# Side-chain choices in a minibinder for Altered inheritance of mitochondria protein 41

The binder covers a mostly helical surface of Altered inheritance of mitochondria protein 41 from Agaricomycetes, where hydrophobic side chains lie among polar and charged ones, bordered by loops. It is an 82-residue minibinder that meets this surface with helices 1 and 3. All structures and binding effects described here are computed, and none is measured in a laboratory.

Target sequence: MQELKGAMKSRDLLKSTAIRSVLSEVYAADKAASGAAPPSAVVGILRKAAARRTDAAAEFRKASREELAAKELQEAAILQSFLPPLLPEADIDRVLKDVLASPSVSEAIAKGPPQKALGQVFKAFYAQVDKSSVDPELVRRRTQALLAHA

Starting binder: SAMERLLEAIRRLSHALVDFGEAGGRDPELKREVRRELRRFKRELAAYRRARRRGEEPALDPGDRTYLSLFAALAEAFEENQ

In silico complex, binder last:
């Protein structure tokens, strides 16, 4: 919101450096693909870049390097400000339970091998939920957990 | 389509900004390239917004919106340092 206009020149330089780092990764991904990387890859790259900085901050704190940890957290916060909010586990479970109860998915679970059921679950889940708004590993773990109790 | 041209303009400007920054942010040829791609991006964004108002283009998905907002932030920083 207003913090995008929060215009101190030195803060703008820190912000542009962090963003340029992420865009350089997107550029490398575009070159590695025989075309443009998909838009979901940009969100994934951004999320991983923010996580690396949070992890680095934790390591700097373990080494009593608090000034370096604070810089990493400042950069992580900048990158996180561009990420869409992630659905929490409870909301993912709620949508997954609805998907698992749907007629087409219930029938696939009862009829076919588990691997085919997973594909249909994910297809139905991502028809309702924006892929960039969830951690896909969490969706997979929750799906497997819920199928184990079905 | 206007959406496809906007997304391509975003990628071109992104690459120009990365190249300019990696060269130290002082190369006059790379700066001119950024300016060219920025003008193109602004033109294509305006065209996409017009097509959106006429119902001719879909909304950007959240991944593309994230990419656009990263870029707008970087482009604003570039213009402020002109």
């Amino acid at each position: 919101m207003q913090e995008l206009k929060g215009a101190m020149k030195s803060r703008d330089l820190l912000k542009s450096t962090a963003i340029r780092s992420v865009l350089s990764e997107v550029y490398a991904a575009d070159k590695a693909a025989s075309g443009a990387a998909p838009p979901s890859a940009v969100v994934g790259i951004l999320r991983k870049a923010a996580a690396r900085r949070t992890d680095a901050a934790a390591e700097f704190r373990k080494a009593s390097r608090e000034e370096l940890a604070a810089k990493e957290l400042q950069e992580a916060a900048i990158l996180q400000s561009f990420l869409p909010p992630l659905l929490p586990e409870a909301d993912i479970d709620r949508v997954l339970k609805d998907v698992l109860a749907s007629p087409s998915v219930s029938e696939a679970i009862a009829k076919g091998p588990p691997q085919k059921a997973l594909g249909q679950v994910f297809k139905a889940f991502y028809a309702q939920v924006d892929k960039s708004s969830v951690d896909p590993e969490l969706v997979r773990r929750r799906t497997q957990a819920l199928l184990a109790h079905a | 389509s206007a959406m496809e041209r906007l997304l391509e303009a975003i990628r071109r400007l992104s690459h120009a900004l990365v190249d300019f920054g990696e060269a130290g942010g002082r190369d006059p040829e790379l700066k001119r390239e950024v300016r060219r791609e920025l003008r193109r991006f602004k033109r294509e964004l305006a065209a996409y917004r017009r097509a959106r108002r006429r119902g001719e283009e879909p909304a950007l998905d959240p991944g593309d919106r994230t990419y656009l907002s990263l870029f707008a932030a970087l482009a604003e920083a570039f213009e402020e340092n002109q």

Each candidate is made from, and compared with, the best design so far, called the template. Substitutions always refer to the binder.

## 1. G21Q

G21Q leaves predicted affinity about the same. In helix 1, Gly21 only grazes the target's Arg20, whereas glutamine packs against it. The binder also shifts, bringing its Pro62 against target Pro84, but the added contact brings no clear benefit and the template stays.

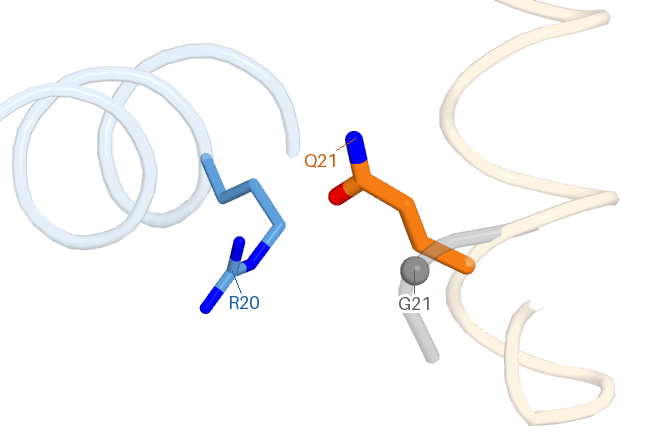
G21Q beside target Arg20, with the old side chain gray, the new one orange and target residues blue. These views use one predicted model apiece and draw its polar contacts as dashes; some don't hold up in repeat predictions, and the text doesn't count them.

## 2. H15R + G21D

H15R + G21D is predicted to impair binding. In the template, His15 of helix 1 rests on target Tyr27 and hydrogen-bonds to Asp30, while Gly21 lies near target Arg20. The candidate cannot be placed reliably, so its contacts are unknown. Losing the histidine's fit is a plausible cost, though the aspartate may contribute. Neither substitution is kept.

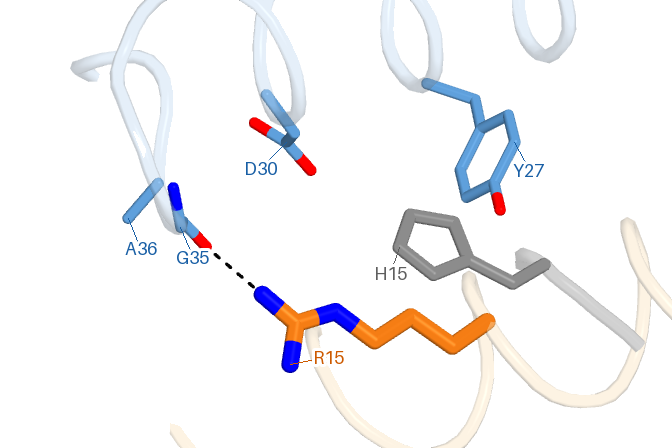
H15R with target Tyr27, Asp30, Gly35 and Ala36.

## 3. L17K + V18S

With L17K + V18S, the candidate is expected to be a weaker binder. On helix 1, Leu17 has no consistent partner, but Val18 sits against target Leu23, Ser24 and Tyr27. A small, polar serine would probably cover that patch poorly. The new binding geometry is uncertain, however, and the lysine's effect cannot be separated. The template is unchanged.

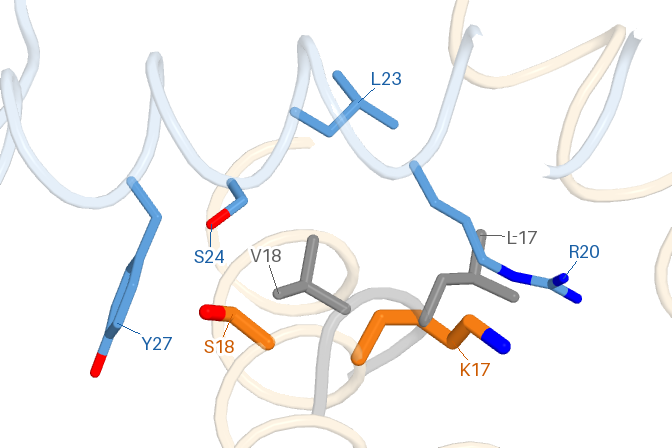
L17K + V18S with target Arg20, Leu23, Ser24 and Tyr27.

## 4. D64M

D64M is predicted to stabilize the complex. At this helix 3 position, both aspartate and methionine lie against target Pro39, whose nonpolar ring probably suits a hydrophobic neighbor better than a carboxylate.

The binder also moves: His15 gains a hydrogen bond to target Tyr27, Leu17 reaches target Arg20, and Leu70 exchanges target Leu46 for Leu23. The benefit may therefore be spread across the interface. This candidate becomes the template.

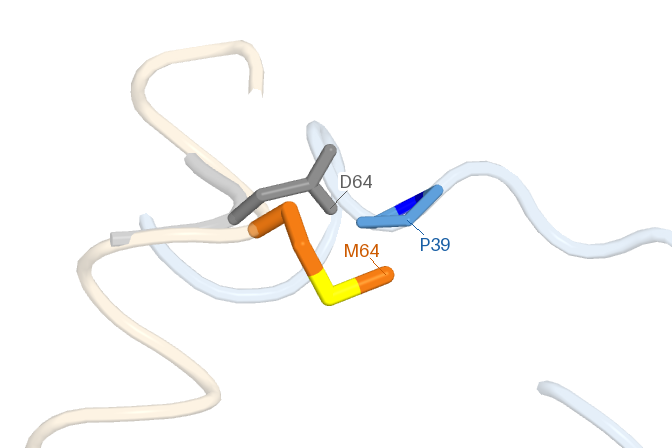
D64M beside target Pro39.

## 5. N81Y

Predicted affinity decreases with N81Y. Asn81, near the end of helix 3, makes only glancing contact with target Lys9 and Asp12. The tyrosine variant has no dependable placement, and such light original contacts do not explain the loss. It is set aside.

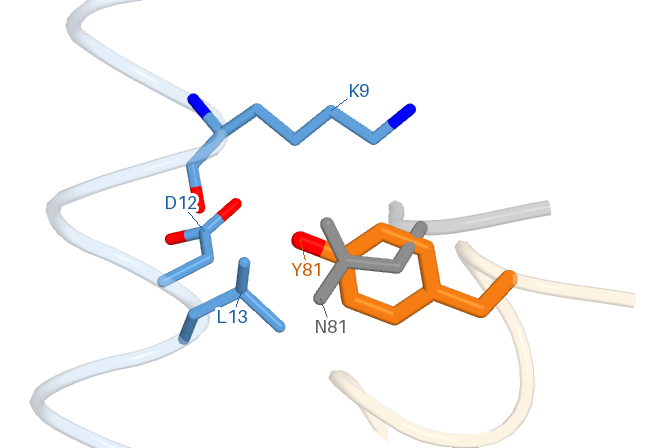
N81Y with target Lys9, Asp12 and Leu13.

## 6. L70V + A73L

L70V + A73L is predicted to destabilize the complex greatly. In helix 3, Leu70 nestles among target Ile19, Leu23 and Phe82, and Ala73 touches that same phenylalanine. Valine shortens the reach of one position while leucine adds bulk at the other. Either could disturb the packing, but no trustworthy arrangement emerges to show how. The pair is dropped.

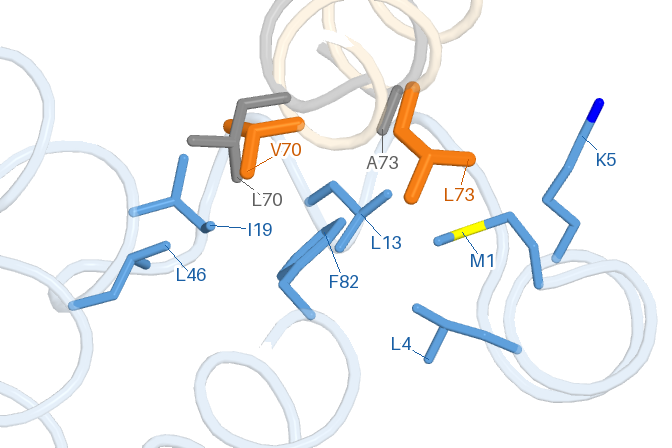
L70V + A73L with target residues including Leu13, Ile19, Leu46 and Phe82.

## 7. G21K

G21K is expected to make a weaker binder. Where glycine skims target Arg20, lysine hydrogen-bonds to target Ser24. Some contacts form elsewhere, but the binder's His15 loses its hydrogen bond to target Tyr27, Leu17 leaves target Arg20, and Tyr67 leaves target Leu23. Since neutral glutamine is tolerated here, a positive charge near Arg20 may be the difficulty. Glycine stays.

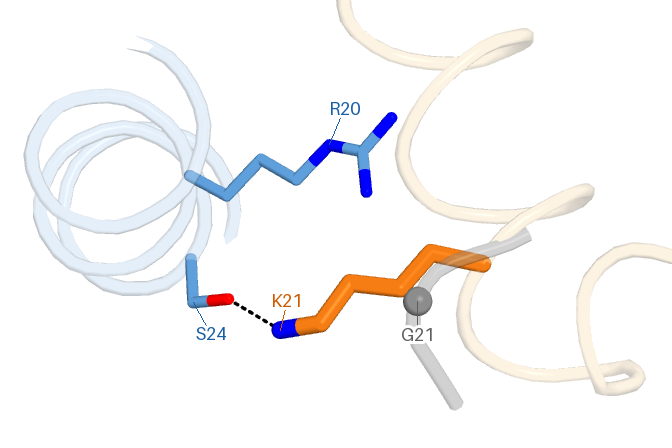
G21K with target Arg20 and Ser24.

## 8. A73M + N81H

A73M + N81H is predicted to improve binding. Met73 keeps alanine's contact with target Phe82 and extends to Leu13, as a long, flexible hydrophobic side chain can. His81 replaces asparagine's faint contacts by lying against the target's Arg11 and hydrogen-bonding to its backbone.

As the pose adjusts, the binder's own Arg11 meets target Asp30 and Ala36, while some other contacts lapse. Neither substitution can be credited separately, and both join D64M in the template.

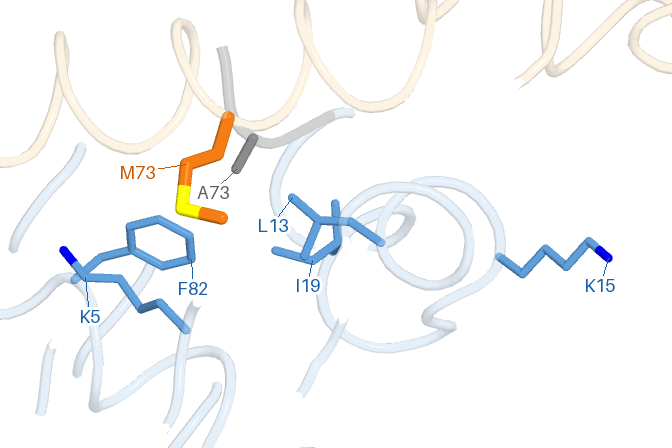
A73M with target Lys5, Leu13, Lys15, Ile19 and Phe82.

## 9. F71L

Predicted affinity increases with F71L. Phe71 in helix 3 presses on target Leu23, which the smaller leucine hardly reaches. The binder resettles, giving up some packing by Tyr67 and Thr66 but gaining hydrogen bonds from its Arg11 to the backbone of target Ala37 and from its Asp19 to target Tyr27. Removing the bulky ring may let the helices sit more favorably. F71L is carried forward.

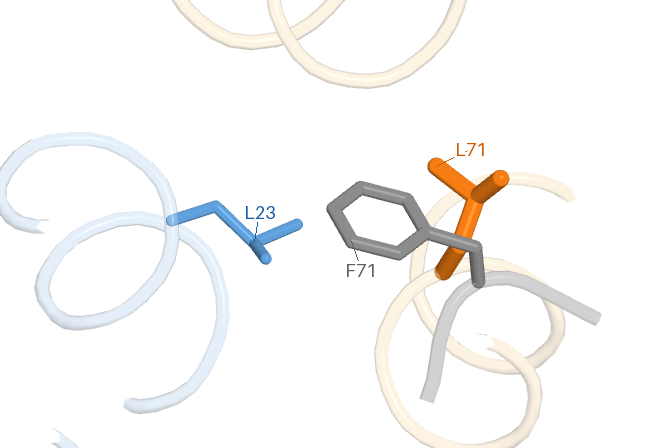
F71L beside target Leu23.

## 10. H15Y + L70Y

H15Y + L70Y is predicted to destabilize the complex. Tyr15 preserves histidine's contact with target Tyr27 and its hydrogen bond to Asp30, though not the packing against Asp30. Tyr70 retains target Leu23, Leu46 and Phe82, adds Val22 and Leu79, and trades packing on Ile19 for a hydrogen bond to its backbone.

The pose shifts, and fitting a large ring with a polar tip into this hydrophobic patch may cost more than the new contacts return. Either tyrosine could be responsible, and neither is kept.

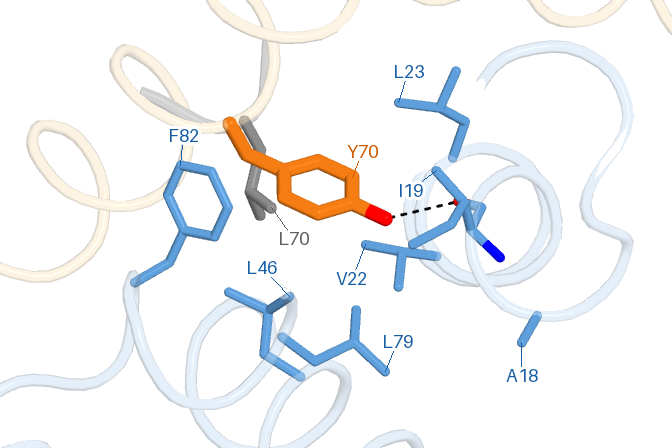
L70Y among target residues including Ile19, Val22, Leu23, Leu46, Leu79 and Phe82.

## 11. L71T

L71T has little effect on predicted affinity. Threonine, like leucine, only brushes target Leu23, although the binder's Met64 loses contact with target Pro39. This fits the idea that a side chain smaller than phenylalanine matters more here than a strongly hydrophobic one. The template retains leucine.

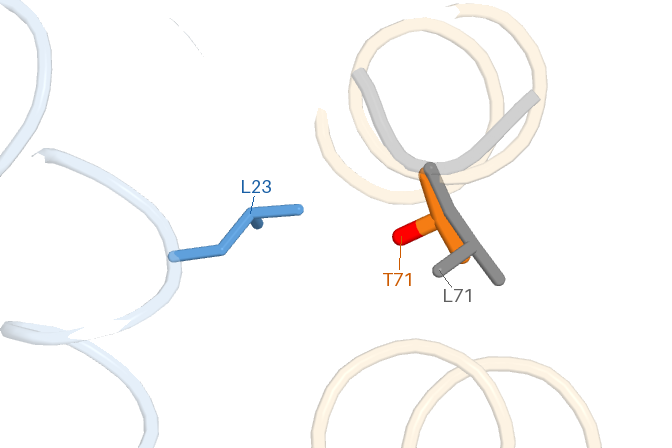
L71T beside target Leu23.

## 12. L70I

With L70I, predicted affinity decreases sharply. Isoleucine keeps leucine's contacts with target Leu46 and Phe82 but loses Ile19 and Leu23. The binder shifts, its Leu7 leaving target Pro39 and its Arg11 losing the bond to target Ala37.

The two side chains have the same atoms, but isoleucine branches nearer the backbone, so shape appears to matter as well as hydrophobicity. Leu70 stays.

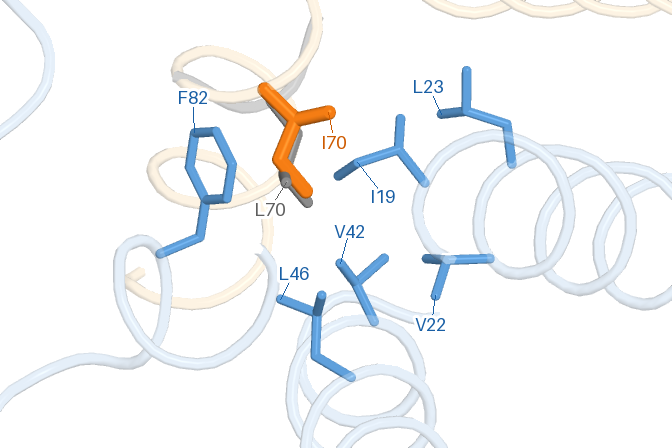
L70I with target Ile19, Val22, Leu23, Val42, Leu46 and Phe82.

## 13. V18I + L70I

V18I + L70I is expected to give a much weaker binder. Ile18 holds target Leu23 and Tyr27 but loses valine's contact with Ser24. Ile70 reaches target Ile19 this time, yet still misses Leu23. L70I alone causes a large predicted loss, so all that can be said of V18I is that it offers no rescue. The template stands.

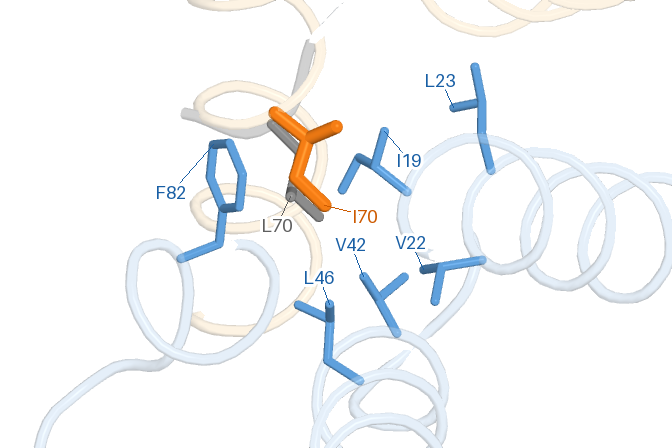
L70I surrounded by target Ile19, Val22, Leu23, Val42, Leu46 and Phe82.

## 14. G21E

G21E is predicted to leave binding essentially unchanged. Glutamate turns glycine's marginal contact with target Arg20 into packing and a salt bridge. The attraction may be offset by the cost of displacing water and ordering flexible side chains. The substitution is not adopted.

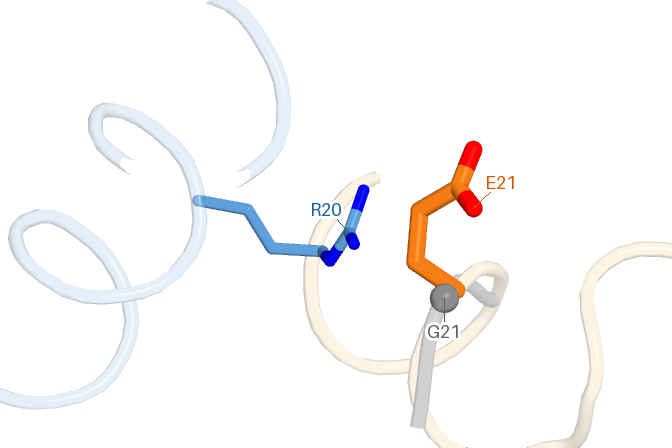
G21E beside target Arg20.

## 15. E22D

Predicted affinity holds roughly steady with E22D. Glu22 in helix 1 hydrogen-bonds to target Ser24, while the shorter aspartate finds no lasting partner. That bond therefore seems to contribute little, perhaps because water can replace it. The template keeps Glu22.

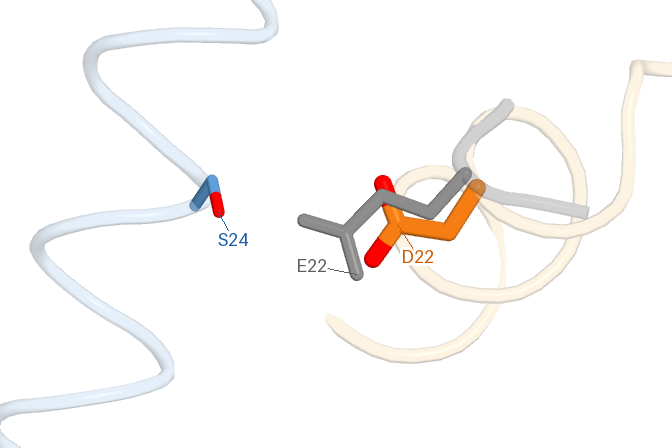
E22D beside target Ser24.

## 16. H15R + D19E

H15R + D19E is predicted to impair binding. Arg15 still lies on target Tyr27 but lacks histidine's packing and hydrogen bond with Asp30, despite their opposite charges. A turn along helix 1, Glu19 keeps aspartate's hydrogen bond to target Tyr27 but loses the packing, and Glu22 releases target Ser24. The lost Asp30 interaction is a plausible cause, though the pair does not isolate it. Both substitutions are left out.

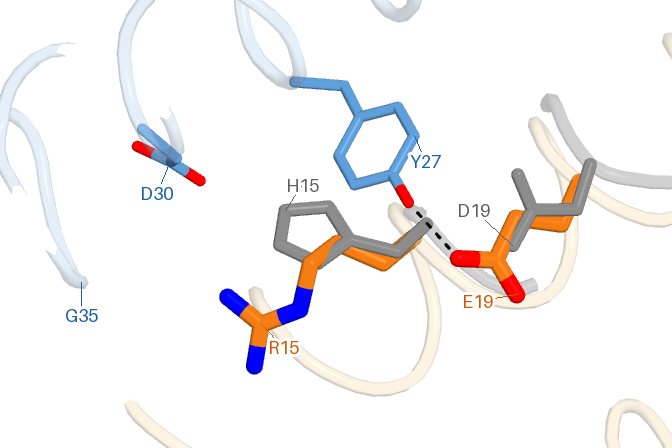
H15R + D19E with target Tyr27, Asp30 and Gly35.

## 17. H15S

H15S is predicted to destabilize the complex severely. Serine is probably too short to cover target Tyr27 and reach Asp30 as histidine does, although the modelled pose is too uncertain to confirm this. As a lone substitution, it points directly to the importance of His15, which is retained.

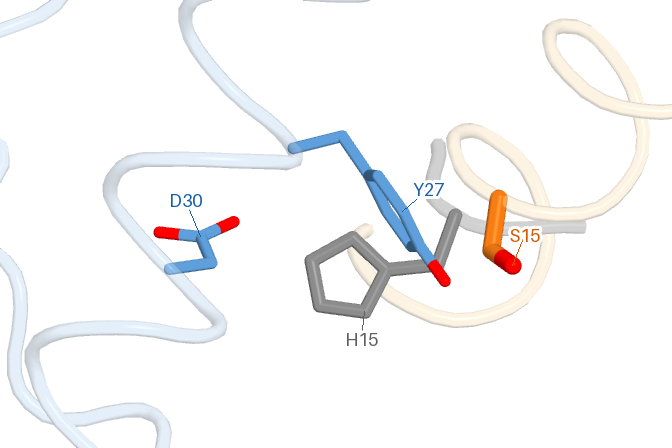
H15S with target Tyr27 and Asp30.

## The resulting design and what the target favors

The best design carries D64M + F71L + A73M + N81H. It is expected to be a much stronger binder than the starting design, and its interface is predicted with confidence.

Final binder: SAMERLLEAIRRLSHALVDFGEAGGRDPELKREVRRELRRFKRELAAYRRARRRGEEPALDPGMRTYLSLLAMLAEAFEEHQ

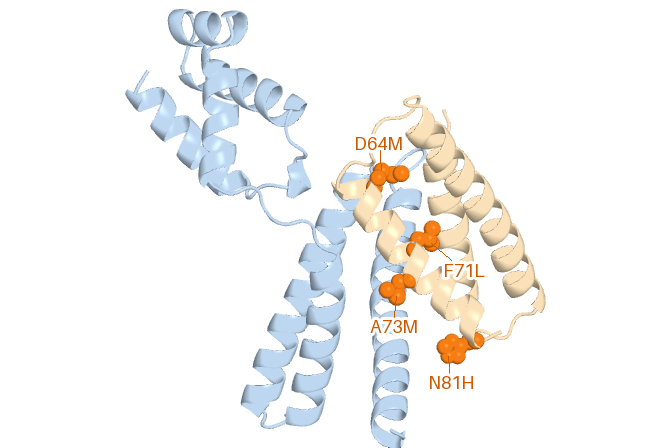
The whole final complex, with the target pale blue, the binder pale orange and side chains that differ from the start as orange spheres.

The predictions favor two anchors on the binder. Position 70 wants leucine, fitted against target Ile19, Leu23, Leu46 and Phe82. Position 15 wants histidine, combining ring packing on target Tyr27 with a hydrogen bond to Asp30. The binder's Val18, Tyr67 and Leu74 supply further packing, though none is tested alone.

Around these anchors, the predictions favor methionine at 64 beside target Pro39, a side chain smaller than phenylalanine at 71, and Met73 together with His81, although only the methionine keeps steady contacts in the final model. Polar contacts from positions 21 and 22 appear optional. The choices to avoid are isoleucine at 70, serine at 15, lysine at 21 and tyrosine at 81. Paired substitutions also cast doubt on serine at 18 and on the other replacements tried at either anchor.